Shaping a minibinder against an S-layer homology domain

The target, an S-layer homology domain-containing protein from Paenibacillus aceti (possibly just one domain of it): MTREEMAVMLIRAYSLFIGEELNPAAATPFKDAGEIAPYARSFVDQAVDLGLLKGRGAVEFAPKSALTRAESAQVIVNLLGGLTH

The starting design, a 93-residue minibinder: GPSSAEREARLKRNLERFTSDPTRFNELIDIFLILAKLVEDDDDFYFEGLSEKELRVIRKFLEQVKKYERTDDKDELKELFTKFMLEIFKIMQ

Modelled complex:
Amino acid sequence: MTREEMAVMLIRAYSLFIGEELNPAAATPFKDAGEIAPYARSFVDQAVDLGLLKGRGAVEFAPKSALTRAESAQVIVNLLGGLTH
Amino acid sequence: GPSSAEREARLKRNLERFTSDPTRFNELIDIFLILAKLVEDDDDFYFEGLSEKELRVIRKFLEQVKKYERTDDKDELKELFTKFMLEIFKIMQ
């Protein structure tokens, strides 16, 4: 499971849970944004805007990398926060 | 902003709508299953910013998600998910 694939899944499930289509988010300023697959770009922007998924360091997203254990734990906590907001 | 009671009522409405639609329910459960497998290392889910009670509640739910992975009938898991989300809402406020 790559980070960009996770962003897509998170946003689809989040919007289904809250019962709303989400507005587009502003483009994230990651240096590697060009590596994000076209199908995932808006989902990555939305996931970062909602705080469901974070970048790595100050300027990278690392879209093709797998989630780490620590990142996966953080996603669980962030998702629960979003779903109970 | 919305009161705790308003947020709880919204959560209950979302849970009812969500668990009554198998496609929506399965999609979110699939995410929790993926995450449960990714956080599994030795034994348990851990996150430094959570209390012992919060960790225990989340671990129990993640184990239930894994237990029901290959079950076709998800009715028991839907009930467990509903209870889990309401409990998390109360303890993470």

The site is a largely hydrophobic, helical surface. One stretch of the target contributes M6, M9, A13, L16 and F17, and another contributes S72, A73, I76, V77, L80, L83 and T84. The binder has four helices: the first lies near target F17, the second runs across both stretches, and the third and fourth meet target L80 and its neighbors.

All structures and effects on binding described here come from computer modelling, not from laboratory measurement. Each design makes one substitution in the parent sequence, the best binder predicted up to that point.

1. What does F81I do in the binder's fourth helix? The original phenylalanine rests against target F17. Prediction: computed binding goes down sharply. I81 has no lasting contact with the target, and binder L28 loses target A13. Isoleucine is probably too short to replace a ring that reaches across to another aromatic side chain.

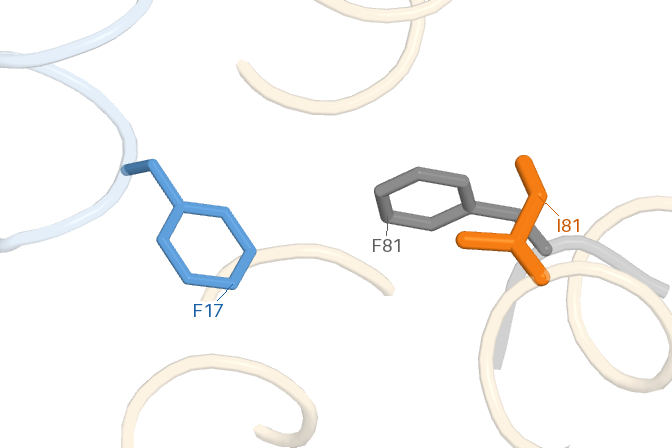
F81I beside target F17, with the old side chain in gray, the new one in orange and target residues in blue. Each close-up shows one of several predicted models, with close polar atoms joined by dashes; the text follows the consensus of the predictions, so the two can differ.

2. How does L35K fare in the middle of the second helix? The leucine sits among target M6, S72, V75 and I76. Prediction: this design is expected to be a much weaker binder. K35 keeps S72 and I76 but gives up M6 and V75. A charged amine is costly to bury, which likely makes lysine a poor match for this mostly nonpolar pocket.

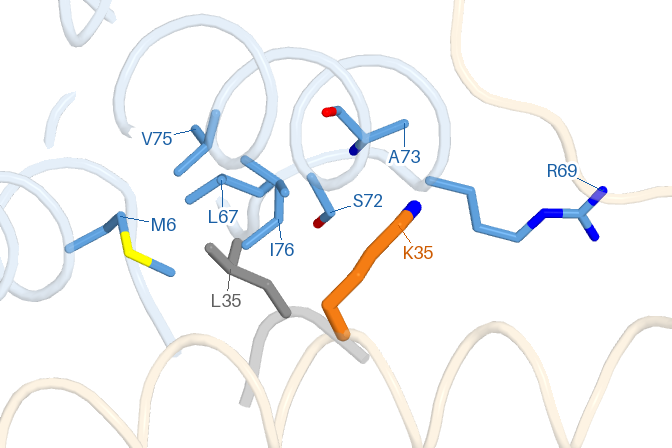
L35K with target M6, S72, V75 and I76.

3. What follows from F89R, late in the fourth helix? F89 leans on target T84. Prediction: computed binding stays about level, and the parent sequence is kept. R89 still touches T84, while elsewhere binder D42 forms a salt bridge with target R69. The position seems not to need a ring, perhaps because arginine can offer its hydrocarbon stem and leave its charge in water.

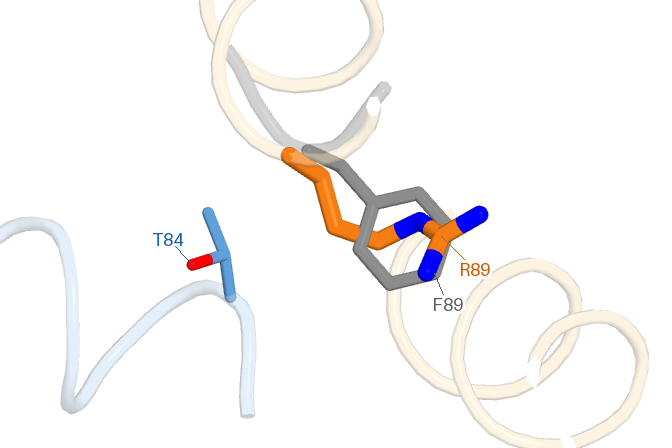
F89R next to target T84.

4. How does the second helix respond to V39F? The valine nestles against target S72, A73 and I76. Prediction: the effect is strongly negative. F39 touches A73 and I76 but not S72, and binder L28, I34 and L35 each lose part of their footing on the target. The large ring probably pushes this helix out of its close fit.

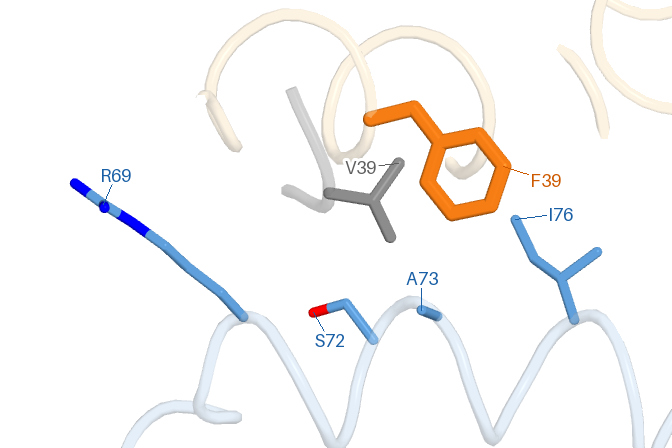
V39F with target S72, A73 and I76.

5. What happens with L35H? Here again the leucine being replaced contacts target M6, S72, V75 and I76. Prediction: binding is essentially unchanged, so L35 stays. H35 reaches the same residues, and the salt bridge between binder D42 and target R69 appears. Histidine is near leucine in size and can be uncharged, which may let it fill the pocket where lysine could not.

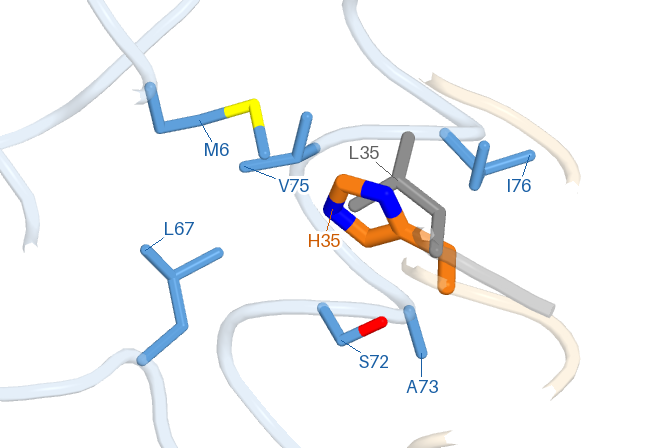
H35 in place of L35, among target M6, S72, V75 and I76.

6. What is the effect of D44N, in the loop after the second helix? The aspartate makes no persistent contact with the target. Prediction: this design is expected to be a stronger binder, and it becomes the parent sequence. N44 makes no persistent contact either, but binder D42 pairs with target R69. Removing a charge from this acidic loop may help it settle. The salt bridge alone is an incomplete explanation, since designs 3 and 5 also have it.

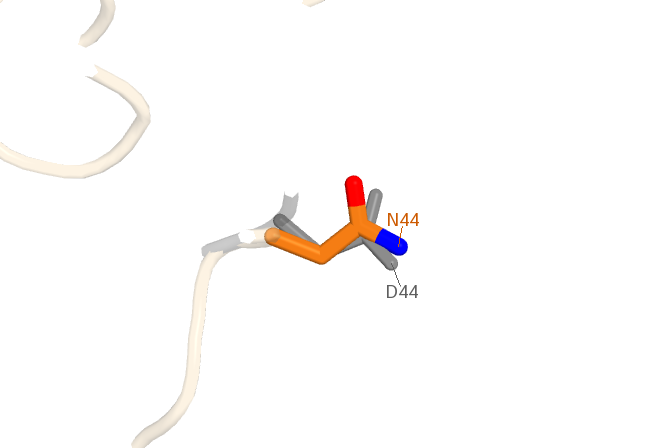
D44N, with no target residue near enough to be drawn.

7. With N44 now in place, what does I31G do? I31, in the second helix, lies against target M9 and L10. Prediction: computed binding falls steeply. G31 only grazes M9, and binder L28 loses target L83. Glycine removes the hydrophobic side chain and also tends to destabilize helices, so both effects may contribute.

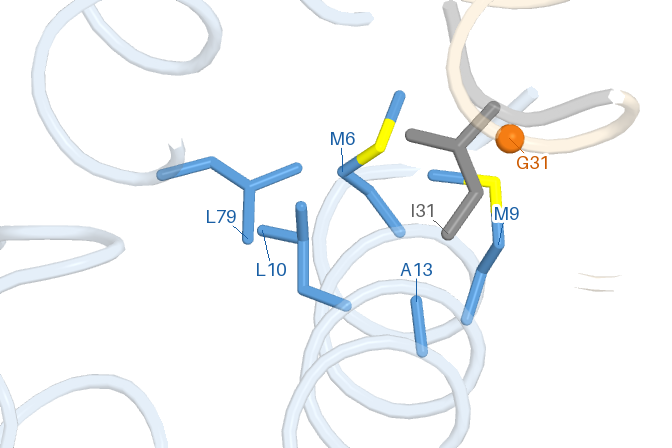
I31G near target M6, M9, L10 and A13.

8. What about I34V, one helical turn along? The isoleucine touches target M9. Prediction: the effect on binding is negative. V34 still meets M9, but binder D42 loses its salt bridge to target R69, and binder F47 leaves target Q74. The shorter side chain may cover the methionine less fully, although the local contacts do not show a clear cause.

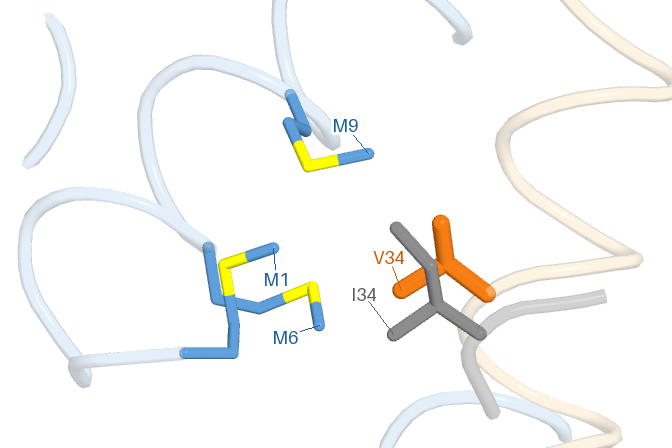
I34V with target M1, M6 and M9.

9. How does L35Y play out? The parent's leucine occupies the pocket lined by target M6, S72, V75 and I76. Prediction: a far weaker binder is expected. Y35 touches all the same residues, yet binder L28, I31 and F32 lose target L83, L10 and L79, respectively. Tyrosine is larger than leucine or histidine and probably fits only by displacing the rest of the helix.

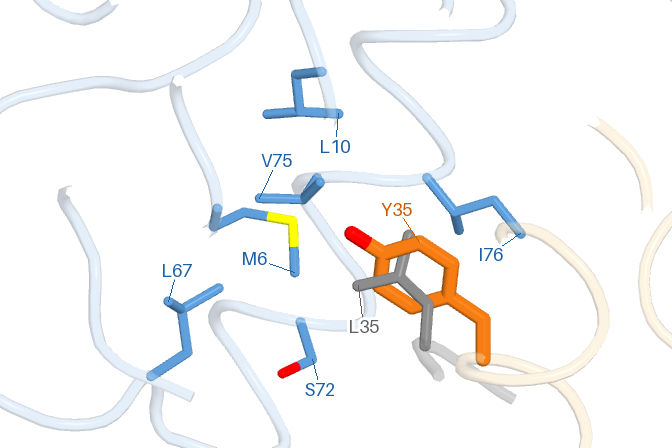
L35Y among target M6, L10, S72, V75 and I76.

10. And L35Q? Leucine's partners here are mostly nonpolar, target M6, V75 and I76, alongside the polar S72. Prediction: computed binding goes down, though less than with lysine or tyrosine. Q35 hydrogen bonds to S72 and keeps V75 and I76, but loses M6. The new bond apparently does not repay the cost of burying a flexible amide that fills the pocket less well.

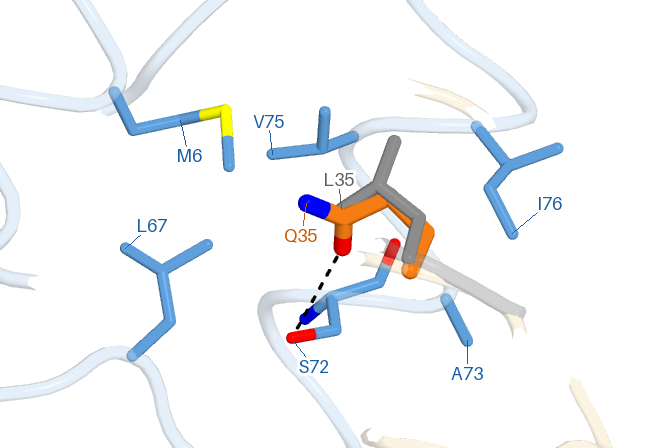
L35Q beside target M6, S72, V75 and I76.

11. What comes of L38V, near the end of the second helix? L38 rests on target S72. Prediction: there is no appreciable change, and the parent sequence stands. V38 keeps that contact, and binder I34 picks up target M1. A smaller hydrophobic side chain seems sufficient here.

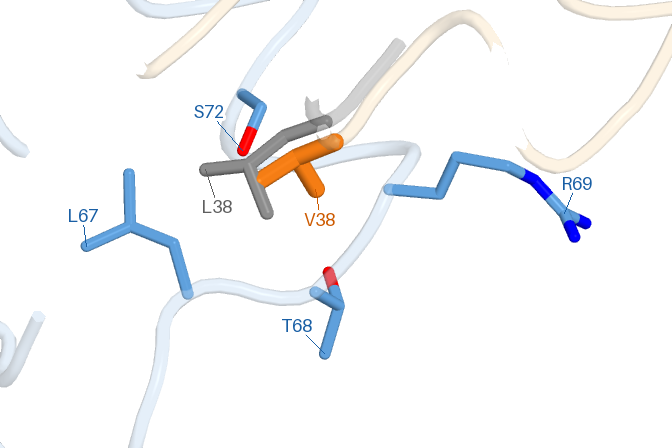
L38V near target R69 and S72.

12. What does L35P do? It replaces the mid-helix leucine that spans target M6, S72, V75 and I76. Prediction: the effect is large and negative. P35 retains only I76, and binder L38 and V39 both come away from target S72. Proline lacks the backbone NH that a helix needs, so it likely distorts the helix as well as underfilling the pocket.

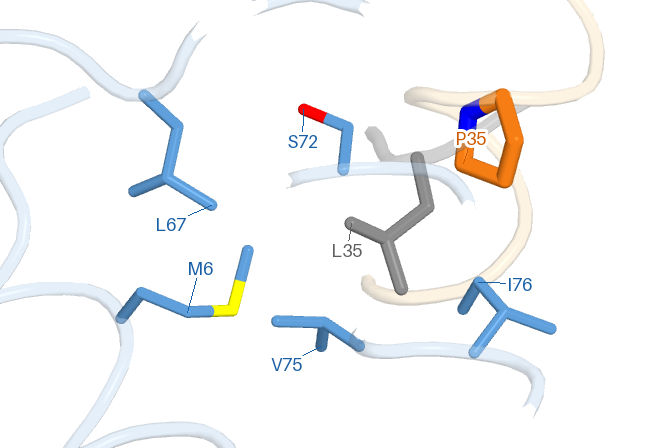
L35P with target M6, S72, V75 and I76.

13. How does the first helix take N14I? The asparagine lies against target F17. Prediction: computed binding drops substantially. I14 still touches F17, and little changes elsewhere, so the contacts do not account for the size of the drop. Isoleucine branches right next to the backbone, which might be awkward in this spot.

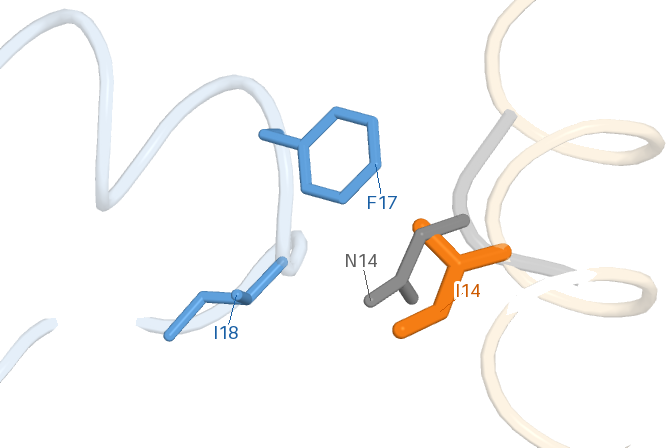
N14I beside target F17 and I18.

14. What about its isomer, N14L? The same asparagine, next to target F17, is replaced. Prediction: this design is expected to bind about as well as the parent sequence, and N14 is retained. L14 keeps the F17 contact. Binder R17 loses its hydrogen bonds to the backbone of target F17 and I18, while binder R24 gains bonds to that of target L16 and F17. Leucine, like asparagine, branches farther out than isoleucine, suggesting that shape matters more than polarity here.

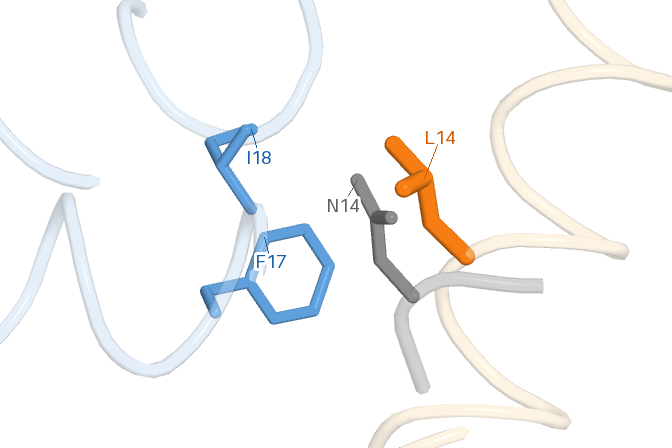
N14L next to target F17 and I18.

15. What is the result of V39A? The valine contacts target S72, A73 and I76. Prediction: a weaker binder is expected. A39 keeps S72 and A73 but no longer reaches I76, and binder L38 slips off target S72. Alanine probably supplies too little hydrophobic bulk, where phenylalanine supplied too much.

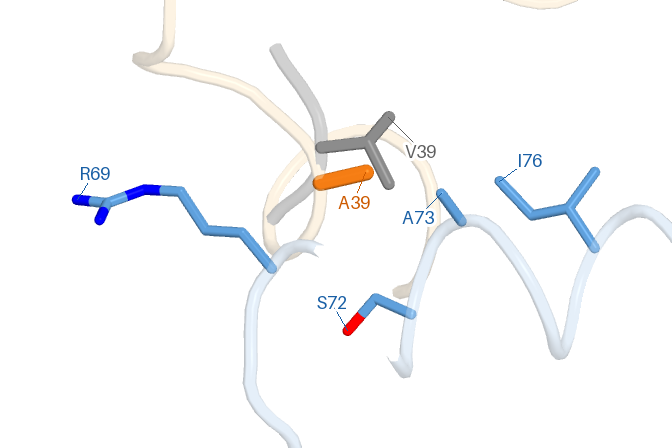
V39A with target S72, A73 and I76.

16. Where does V39I land? It adds a carbon to the valine that meets target S72, A73 and I76. Prediction: the effect is neutral, so V39 remains. I39 touches S72 and A73, while target I76 gains a contact with binder F47. Isoleucine loses I76 just as alanine does, so a medium-sized branched side chain seems to matter more than that particular contact.

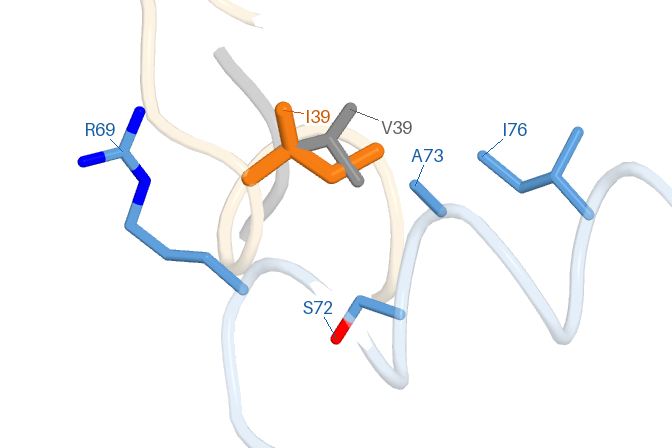
V39I among target S72, A73 and I76.

17. What does P2L do at the binder's N-terminus? The proline sits in a loop and has no regular partner on the target. Prediction: computed binding goes up, and this design becomes the parent sequence. L2 has no regular partner either. Binder L11, L28 and I31 gain target T84, F17 and R12, respectively, while other contacts along the second helix are lost. The effect appears indirect, and the contacts do not explain it.

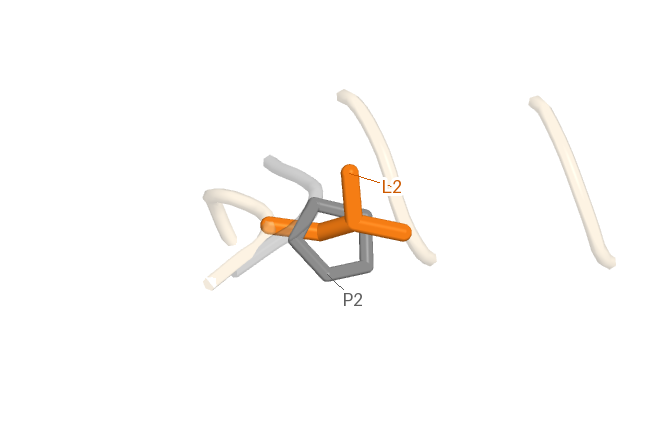
P2L, which has no target residue close enough to show.

18. With L2 and N44 carried forward, how does D41Y fare? This loop aspartate only brushes target R69. Prediction: computed binding hardly moves, and the substitution is not kept. Y41 finds no stable contact with the target. The position probably faces mostly solvent, where neither the charge nor the ring contributes much.

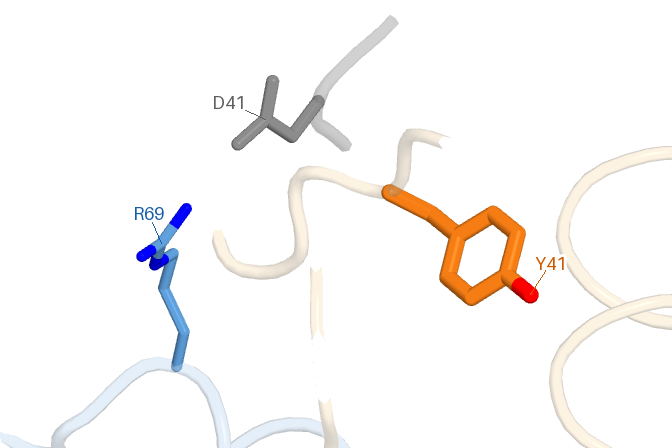
D41Y near target R69.

19. What does I88V do in the fourth helix? The isoleucine lies against target L80 and T84. Prediction: binding is about the same, leaving the parent sequence in place. V88 holds both contacts, and binder M85 also reaches target T84. The carbon that valine lacks appears dispensable here.

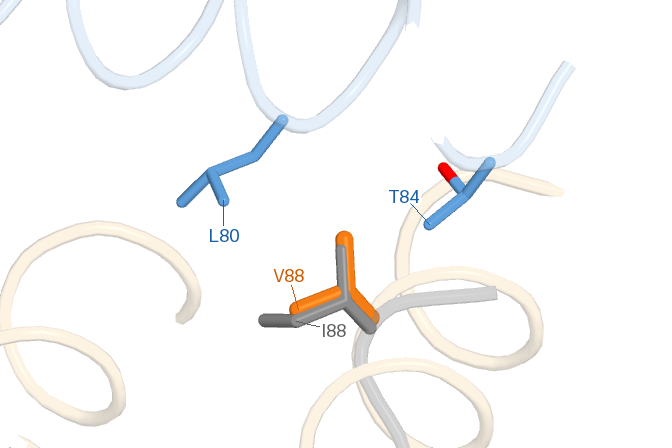
I88V with target L80 and T84.

The best design overall is P2L/D44N, which is expected to be a stronger binder than the starting design: GLSSAEREARLKRNLERFTSDPTRFNELIDIFLILAKLVEDDDNFYFEGLSEKELRVIRKFLEQVKKYERTDDKDELKELFTKFMLEIFKIMQ

Its interface is modelled with confidence. In this complex, binder E27 forms a salt bridge with target R12, and binder V39, N44 and Y46 make backbone hydrogen bonds to target R69, whose salt bridge to binder D42 is absent. Neither retained substitution replaces a residue that was in steady contact with the target.

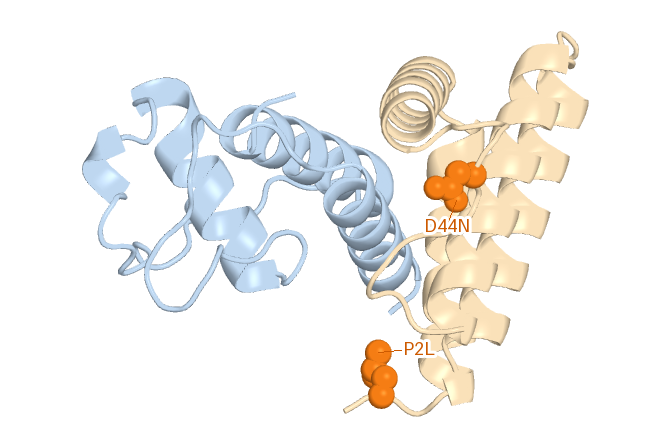
The whole final complex, with the target in pale blue, the binder in pale orange and the side chains that differ from the start as orange spheres.

What does this target want from a binder? The predictions favor an intact second helix with closely fitted, mostly hydrophobic side chains. On the binder, that means isoleucine at 31 and 34 against target M9, leucine or possibly histidine at 35 between target M6 and I76, and valine or isoleucine at 39 against target S72 and A73. Around target F17, they favor phenylalanine at binder position 81 and asparagine or leucine at 14. Binder positions 38, 41, 88 and 89 tolerate the substitutions tried, and the computed gains come from leucine at 2 and asparagine at 44.

The predictions argue against shrinking binder positions 31, 34, 39 or 81, forcing a large ring into 35 or 39, putting lysine, glutamine or proline at 35, and placing isoleucine at 14.